Side-chain changes in a minibinder for a LIM zinc-binding domain-containing protein

The target was a LIM zinc-binding domain-containing protein from unclassified Erysipelotrichaceae, possibly a single domain of it.

Target sequence: MAKKIKTTNGWIAYMLNEKEILKLKEVHCFGSVCDSCNNHLTKGYYVPILNHCMCEHCFMDWEKISRYCERDVKYEQQNIKWFESWLVYLGNENRYNTR

Starting binder, 94 residues: PTLKVTVANRDDPSDIATVTVDIDEDGNASNLVVLRNGKEIEVEYMLEKLDGASVLVAILDKGTKDRLLVMLLIIPDEDNPGKYSVMSEMVLKN

Co-folded model of the target and the binder:
């Protein structure tokens, strides 16, 4: 299960391990590279306000300079809900009905 | 209410699915119909709740290497009871 965290500047992020990234890649939700540095991503962070996946290094750099803006919270919340929908899928991928 | 959502394959915009489903006031789904490129197809699906919204996931053309996944996030409109907004995506499921 991806770990939801609150950054020191007030934004939400999700810590992703290799297994979680591979599962999201299977449904083409995420690329296999950090959106900031383009290095191969085997673990890292999803950052809803940016709608980005980032390696730890790029995430830490972003966290140092990012500013919380209440005006953008609606966008963050939409991306959080959308990402959590994918987590719901991943947690229940073996529970399907037929139509 | 009945929802009708059209979604294109992210990797092939000419590959279109149309999802029609009845969502009751409790967020339960019934009468699901999925068309792929105008043809009704059999799907496997799940419906789960997420903080007042509903998540509907359908697997199209099961049993093939080229199967698709459709995700719908169905969000009740707080200001207009009985209305919804829908976020959707369709992708290849490897």
């Amino acid at each position: 299960m991806a770990k939801k965290i609150k950054t020191t500047n007030g934004w939400i992020a999700y810590m992703l391990n290799e297994k979680e990234i591979l599962k999201l890649k299977e449904v083409h939700c995420f690329g296999s590279v950090c959106d900031s540095c383009n290095n191969h991503l085997t673990k890292g962070y999803y950052v809803p306000i940016l709608n980005h996946c980032m390696c730890e290094h790029c995430f830490m750099d972003w966290e140092k300079i990012s500013r919380y803006c209440e005006r953008d919270v609606k966008y963050e919340q939409q991306n959080i809900k959308w990402f959590e929908s994918w987590l719901v899928y991943l947690g229940n991928e073996n529970r399907y009905n037929t139509r | 209410p009945t929802l009708k959502v059209t979604v294109a394959n992210r990797d092939d915009p000419s590959d279109i699915a149309t999802v029609t489903v009845d969502i009751d006031e409790d967020g339960n789904a019934s009468n699901l119909v999925v068309l792929r490129n105008g043809k009704e197809i059999e799907v496997e699906y799940m419906l789960e709740k997420l903080d007042g919204a509903s998540v509907l996931v359908a697997i199209l053309d099961k049993g093939t290497k080229d199967r698709l996944l459709v995700m719908l996030l169905i969000i009740p409109d707080e200001d207009n009871p009985g209305k919804y907004s829908v976020m959707s995506e369709m992708v290849l499921k490897n």

All structures and outcomes here were computed from structure predictions, and none was measured in an assay.

The starting binder laid several strands across a target helix bearing Trp82, Ser85, Trp86, Val88 and Tyr89, touching it with side chains including Met46, Leu69, Met71 and Leu73. On one side, binder Val43 and Tyr45 made backbone hydrogen bonds with target Arg99 and Asn97. On the other, binder Arg10, Val91 and Asn94 met the target loop around Val27 and His28 and the adjoining Glu26. Each variant was built on the parent, meaning the best design up to that point.

The variant with Leu32 to Tyr, Val43 to Glu and Lys93 to Phe was predicted to bind far less tightly than the parent. Binder Leu32 and Val43 had hydrogen bonded to target Arg99 through their backbones, and binder Lys93 had hydrogen bonded to target Tyr89. Phenylalanine cannot supply that side-chain bond, and glutamate favors a strand less than valine does. The variant could not be placed reliably on the target, however, so the cause stayed uncertain.

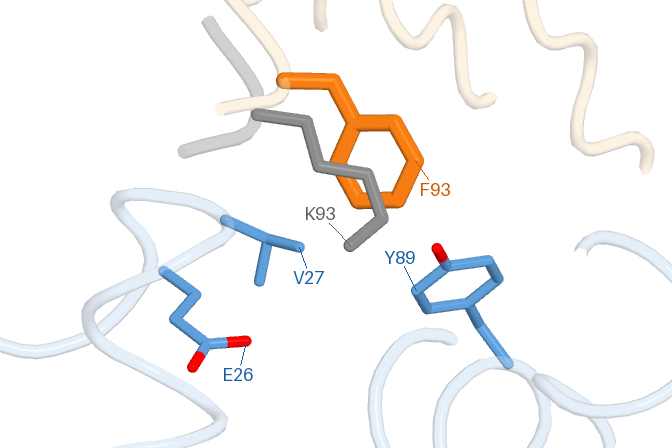
Binder Lys93 to Phe, with the old side chain gray, the new one orange and target Glu26, Val27 and Tyr89 blue. Throughout, dashed lines are the polar contacts of just the one model drawn; only those that persist from model to model count as bonds in the text.

When Asp61 to Phe was put into the binder, predicted affinity rose. Neither residue kept contact with the target. Elsewhere, binder Leu50 and Leu56 gained packing on target Val88, and binder Tyr45 on target Thr98. Binder Arg10 lost its hydrogen bond to target His28, and binder Glu48 its salt bridge to target Arg95. The benefit was presumably indirect, perhaps a reseating that traded polar contacts for packing. This variant became the parent.

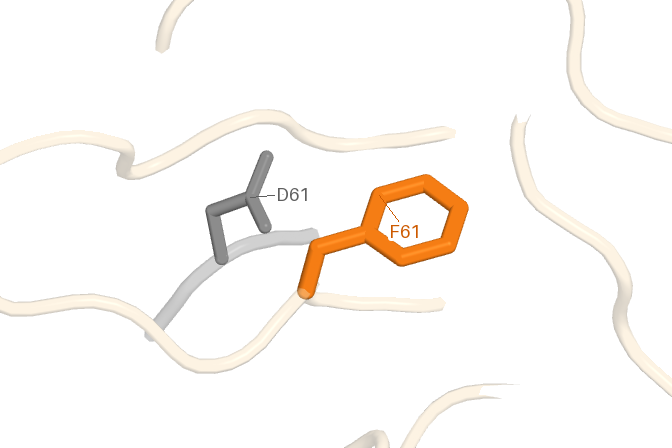
Binder Asp61 to Phe, with no target residue near enough to draw.

For the variant with Arg10 to Lys, Ile23 to Val and Asp66 to Pro, predicted affinity improved. Binder Arg10 had only grazed target His28, and neither Lys10 nor either residue at 23 held a contact. Binder Pro66 packed on target His28, which Asp66 had not reached. Binder Val91 also gained target Cys29 and Trp86, and binder Met46 gained target Glu93. Proline restricts a loop and offers a small nonpolar surface, which may have helped, but no change was tested alone. All three were carried into the new parent.

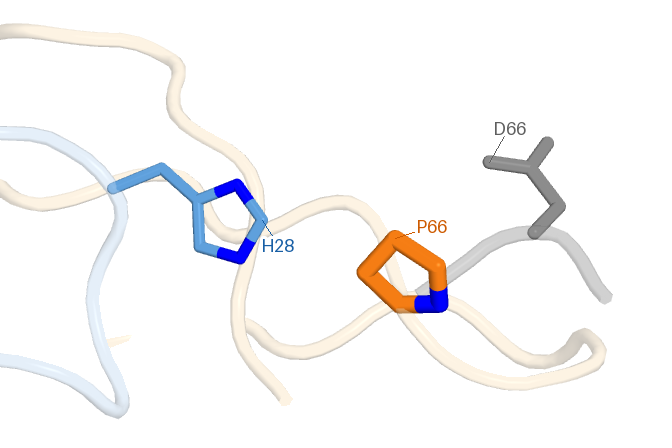
Binder Asp66 to Pro beside target His28, with the old binder laid onto the new pose.

The Thr64 to Asp variant was predicted to bind much more weakly than the parent. This loop position had no steady target contact with either residue, yet the pose shifted. Binder Val43 lost its backbone bond to target Arg99, and binder Glu42 left target Thr98 and Arg99. The added charge may have disturbed the loop, though the contacts did not show how.

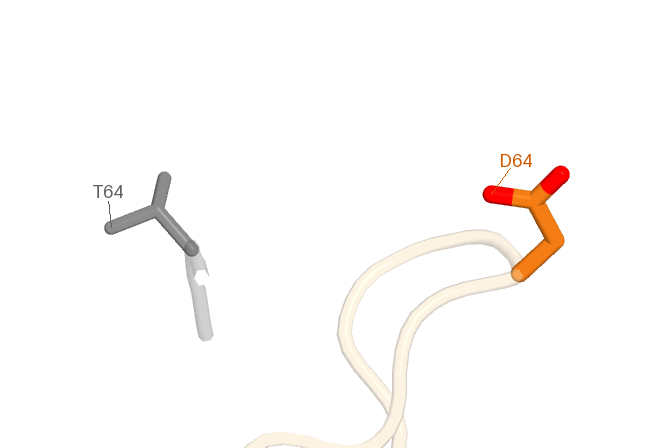
Binder Thr64 to Asp, with the old binder laid onto the new pose and no target residue in range.

With Val91 to Ser in the binder, predicted affinity fell. Valine had packed on target Cys29 and Trp86, whereas serine touched neither steadily. Neighboring binder Leu92 also lost its backbone bond and packing with target His28. A small polar side chain probably covered this nonpolar patch poorly and loosened the strand beside it.

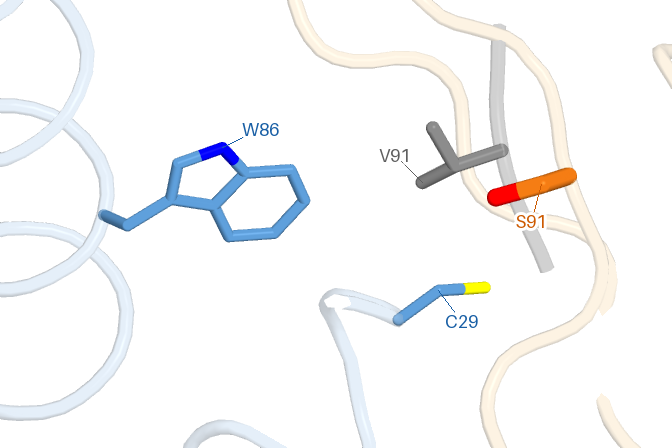
Binder Val91 to Ser with target Cys29 and Trp86.

For Met46 to Leu, Ile59 to Met and Met87 to Trp together, computed affinity declined sharply. Binder Leu46 kept target Tyr89, Asn92 and Tyr96 but lost Glu93, and position 59 made no steady contact before or after. Binder Trp87 retained target Trp82 and added Gln78, while binder Val91 lost Cys29 and Trp86. The shorter reach of leucine or the bulk of tryptophan could have spoiled the fit, but their effects were not separable.

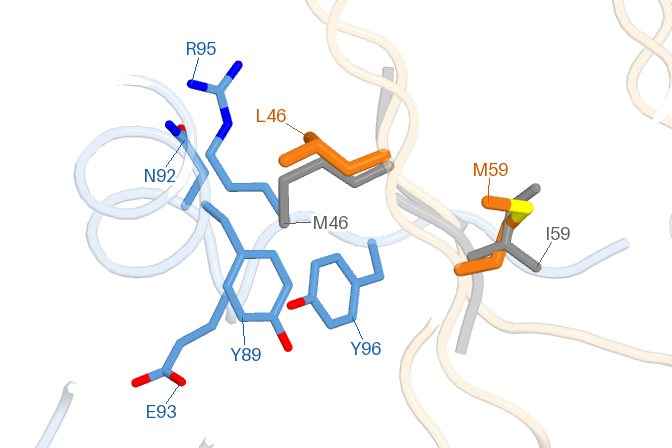
Binder Met46 to Leu and Ile59 to Met with target Tyr89, Asn92, Glu93, Arg95 and Tyr96.

The Val57 to Phe variant was expected to bind far less tightly than the parent. Binder Val57 had touched the target in the starting design but no longer did so steadily, and neither did phenylalanine. Binder Glu42, Tyr45 and Met46 lost packing on target Arg99, Thr98 and Glu93, respectively. The larger ring may have crowded the binder's own structure and displaced the neighboring strand.

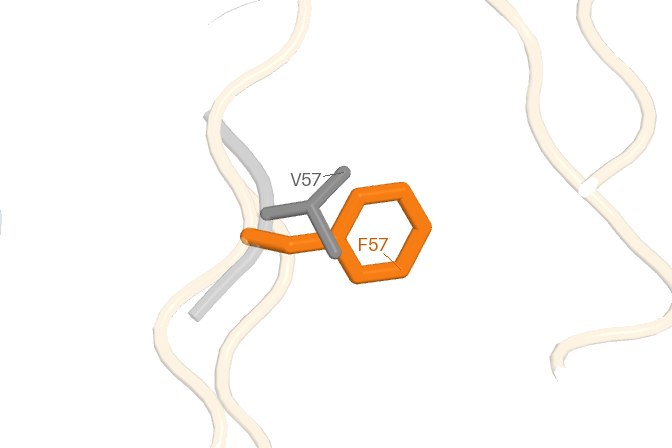
Binder Val57 to Phe, with no target residue close enough to appear.

When Glu89 to Gln was introduced, predicted affinity held. Both binder side chains packed on target Trp82, suggesting that their similar shape mattered more than the charge. Binder Pro66 lost target His28 without evident cost. The parent was kept.

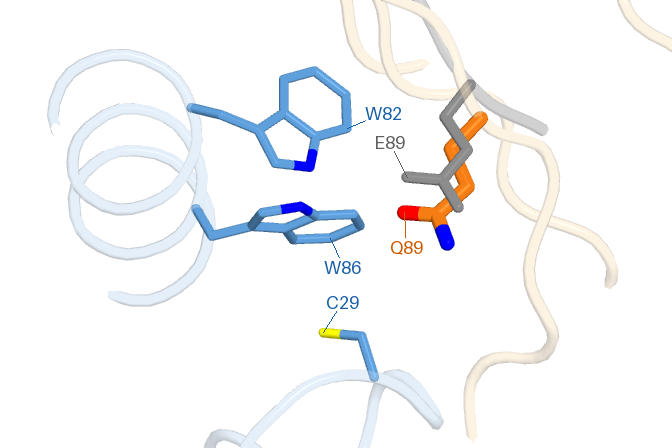
Binder Glu89 to Gln with target Cys29, Trp82 and Trp86.

For Leu32 to Val, Leu60 to Tyr and Leu92 to Asn, modelled affinity dropped steeply. Binder Val32 made a backbone bond to target Arg99, which Leu32 had only brushed. Binder Tyr60 kept target Tyr96 and added packing and a hydrogen bond with Tyr89. Binder Asn92, however, lost leucine's packing and backbone bond with target His28, and only skimmed Glu26. That loss may have outweighed the new bonds, although either other change could have contributed.

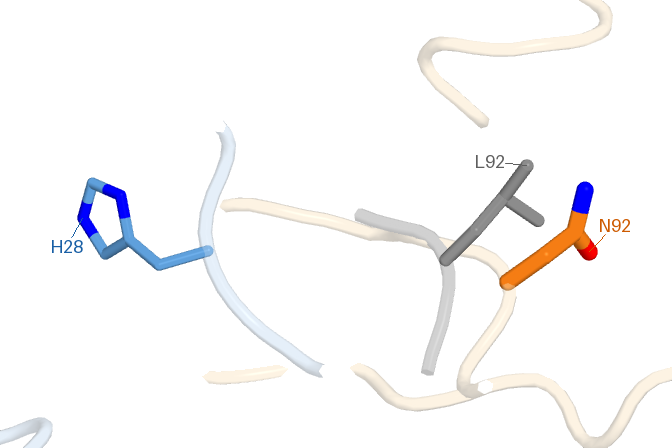
Binder Leu92 to Asn with target His28.

The Ser88 to Tyr variant was predicted to bind less tightly than the parent. Both residues made only marginal contact with target Trp82, so the ring added no useful surface. Binder Met46 lost target Glu93, and binder Val91 lost Cys29. The extra bulk may have nudged the strands out of place.

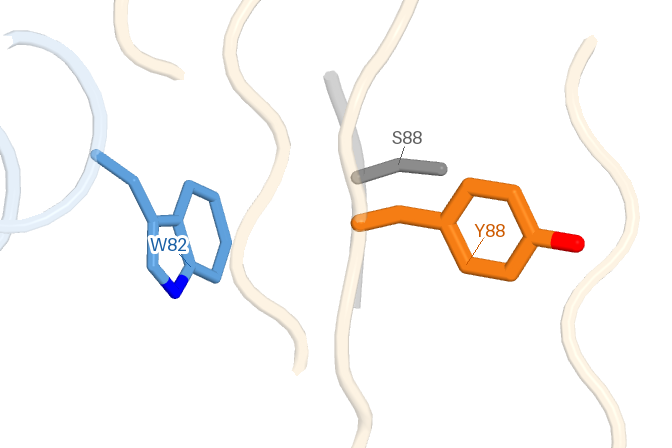
Binder Ser88 to Tyr with target Trp82.

With Leu56 to Ile, predicted affinity stayed about level. Binder Leu56 had packed on target Val88 and Tyr89, while isoleucine packed on Ser85 and Val88. This part of the helix apparently accepted either nonpolar shape. The change was not carried forward.

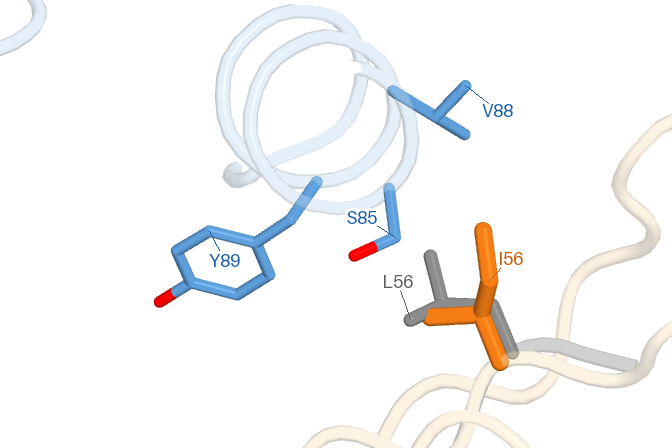
Binder Leu56 to Ile with target Ser85, Val88 and Tyr89.

For Leu32 to Ile, Glu48 to Asp and Leu92 to Glu, computed affinity declined greatly. Position 32 lost its faint contact with target Arg99, and position 48 went from brushing target Asn92 to packing on Val88. Binder Glu92 gave up the backbone bond to target His28 and only grazed Glu26, Val27 and His28. A negative charge near target Glu26 might be unfavorable, but the simpler reading was that a polar residue again failed to replace leucine's packing. The other changes left that unproven.

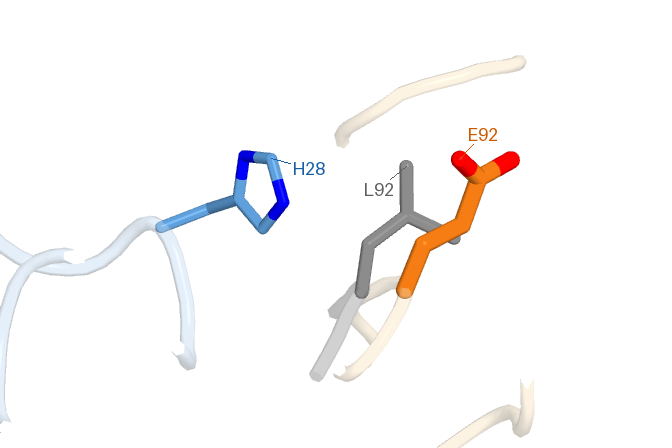
Binder Leu92 to Glu with target His28.

The variant with Met46 to Phe, Glu89 to Gln and Leu92 to Gln was predicted to bind more weakly than the parent. Binder Phe46 kept target Asn92 and Tyr96 and gained Arg95, but lost Tyr89 and Glu93. Binder Gln89 still packed on target Trp82, while Gln92 lost the backbone bond and firm packing with target His28. Since Gln89 alone had been neutral, the changes at 46 and 92 were the likelier causes.

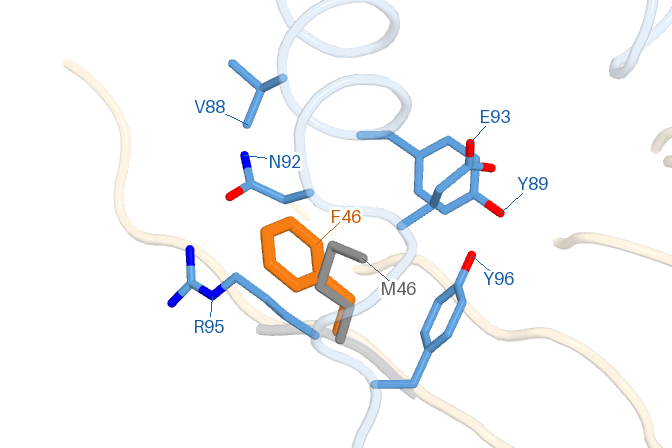
Binder Met46 to Phe with target Val88, Tyr89, Asn92, Glu93, Arg95 and Tyr96.

When Pro66 to Arg was put into the binder, predicted affinity fell a long way. Arginine did not keep proline's contact with target His28. Binder Met46 lost target Tyr89 and Glu93, and binder Asp51 came near the like-charged target Glu84. The His28 contact had been lost harmlessly before, so a loss of loop rigidity seemed the better explanation.

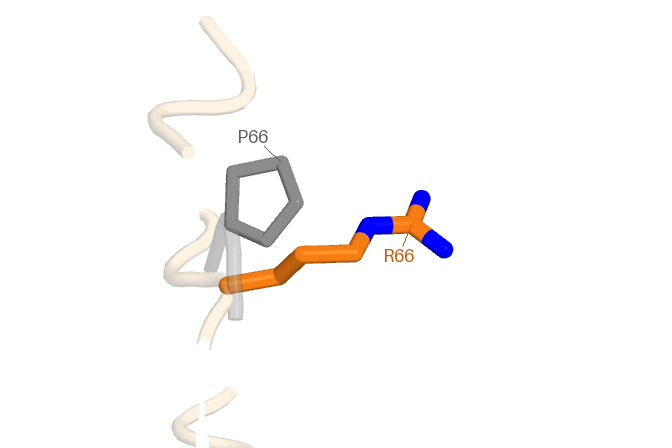
Binder Pro66 to Arg, with the old binder laid onto the new pose and no target residue close enough to draw.

For the Tyr45 to Phe variant, modelled affinity held steady. Binder Phe45 preserved the backbone bond to target Asn97 and the packing on Asn97, Thr98 and Arg99. The hydroxyl therefore appeared dispensable. The parent stayed in place.

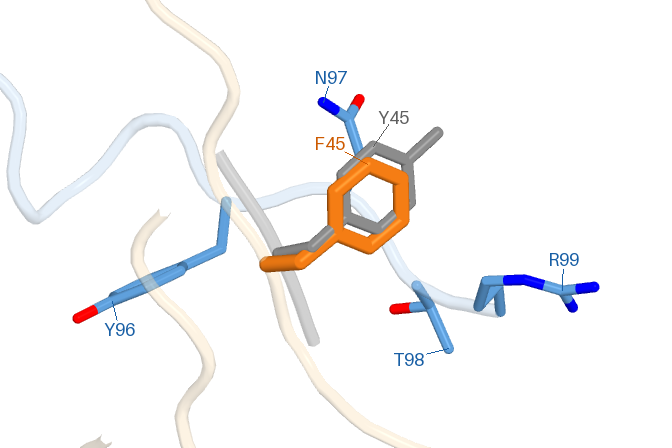
Binder Tyr45 to Phe with target Tyr96, Asn97, Thr98 and Arg99.

The variant with Tyr45 to Met, Ser88 to Arg and Glu89 to Trp was predicted to bind far less tightly than the parent. No dependable pose emerged, so the new contacts were unknown. The changes removed the ring that had lain along target Asn97 to Arg99 and placed two large side chains near target Trp82. Either might have disrupted the fit.

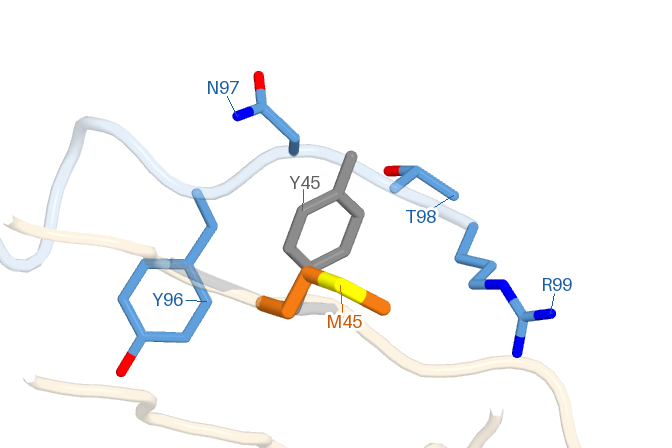
Binder Tyr45 to Met with target Tyr96, Asn97, Thr98 and Arg99.

The best design overall carried Arg10 to Lys, Ile23 to Val, Asp61 to Phe and Asp66 to Pro. It was predicted to bind far more tightly than the starting binder, with a confidently modelled interface.

Final binder: PTLKVTVANKDDPSDIATVTVDVDEDGNASNLVVLRNGKEIEVEYMLEKLDGASVLVAILFKGTKPRLLVMLLIIPDEDNPGKYSVMSEMVLKN

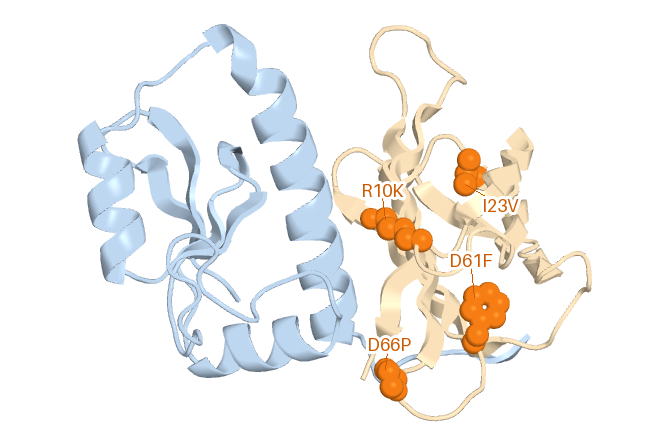
The whole final complex, with the target pale blue, the binder pale orange and side chains that differ from the start as orange spheres.

The predictions favored a mostly nonpolar binder face against the target helix. Binder Leu69, Met71, Leu73 and Met87 together covered target Trp82, Trp86 and Tyr89, though none was varied alone. Position 56 accepted Leu or Ile against target Val88, and position 89 accepted Glu or Gln against target Trp82. Flexible Met46 reached target Tyr89, Asn92, Glu93 and Tyr96, and both replacements, tried only in combinations, reached less of that set.

At the edges, the predictions favored backbone pairing supported by packing. Binder positions 43 and 45 paired with target Arg99 and Asn97, with either Tyr or Phe serving at 45. Opposite them, the favored arrangement had nonpolar Val91 on target Cys29 and Trp86, Leu92 on target His28, and Lys93 in salt bridges with target Glu26 and Glu93. Phe61 and Pro66 were preferred in the binder's loop, probably for indirect reasons. The predictions argued against Ser at 91, aromatic bulk at 57 or 88, Asp at 64 and Arg at 66, and, less certainly, against polar residues at 92.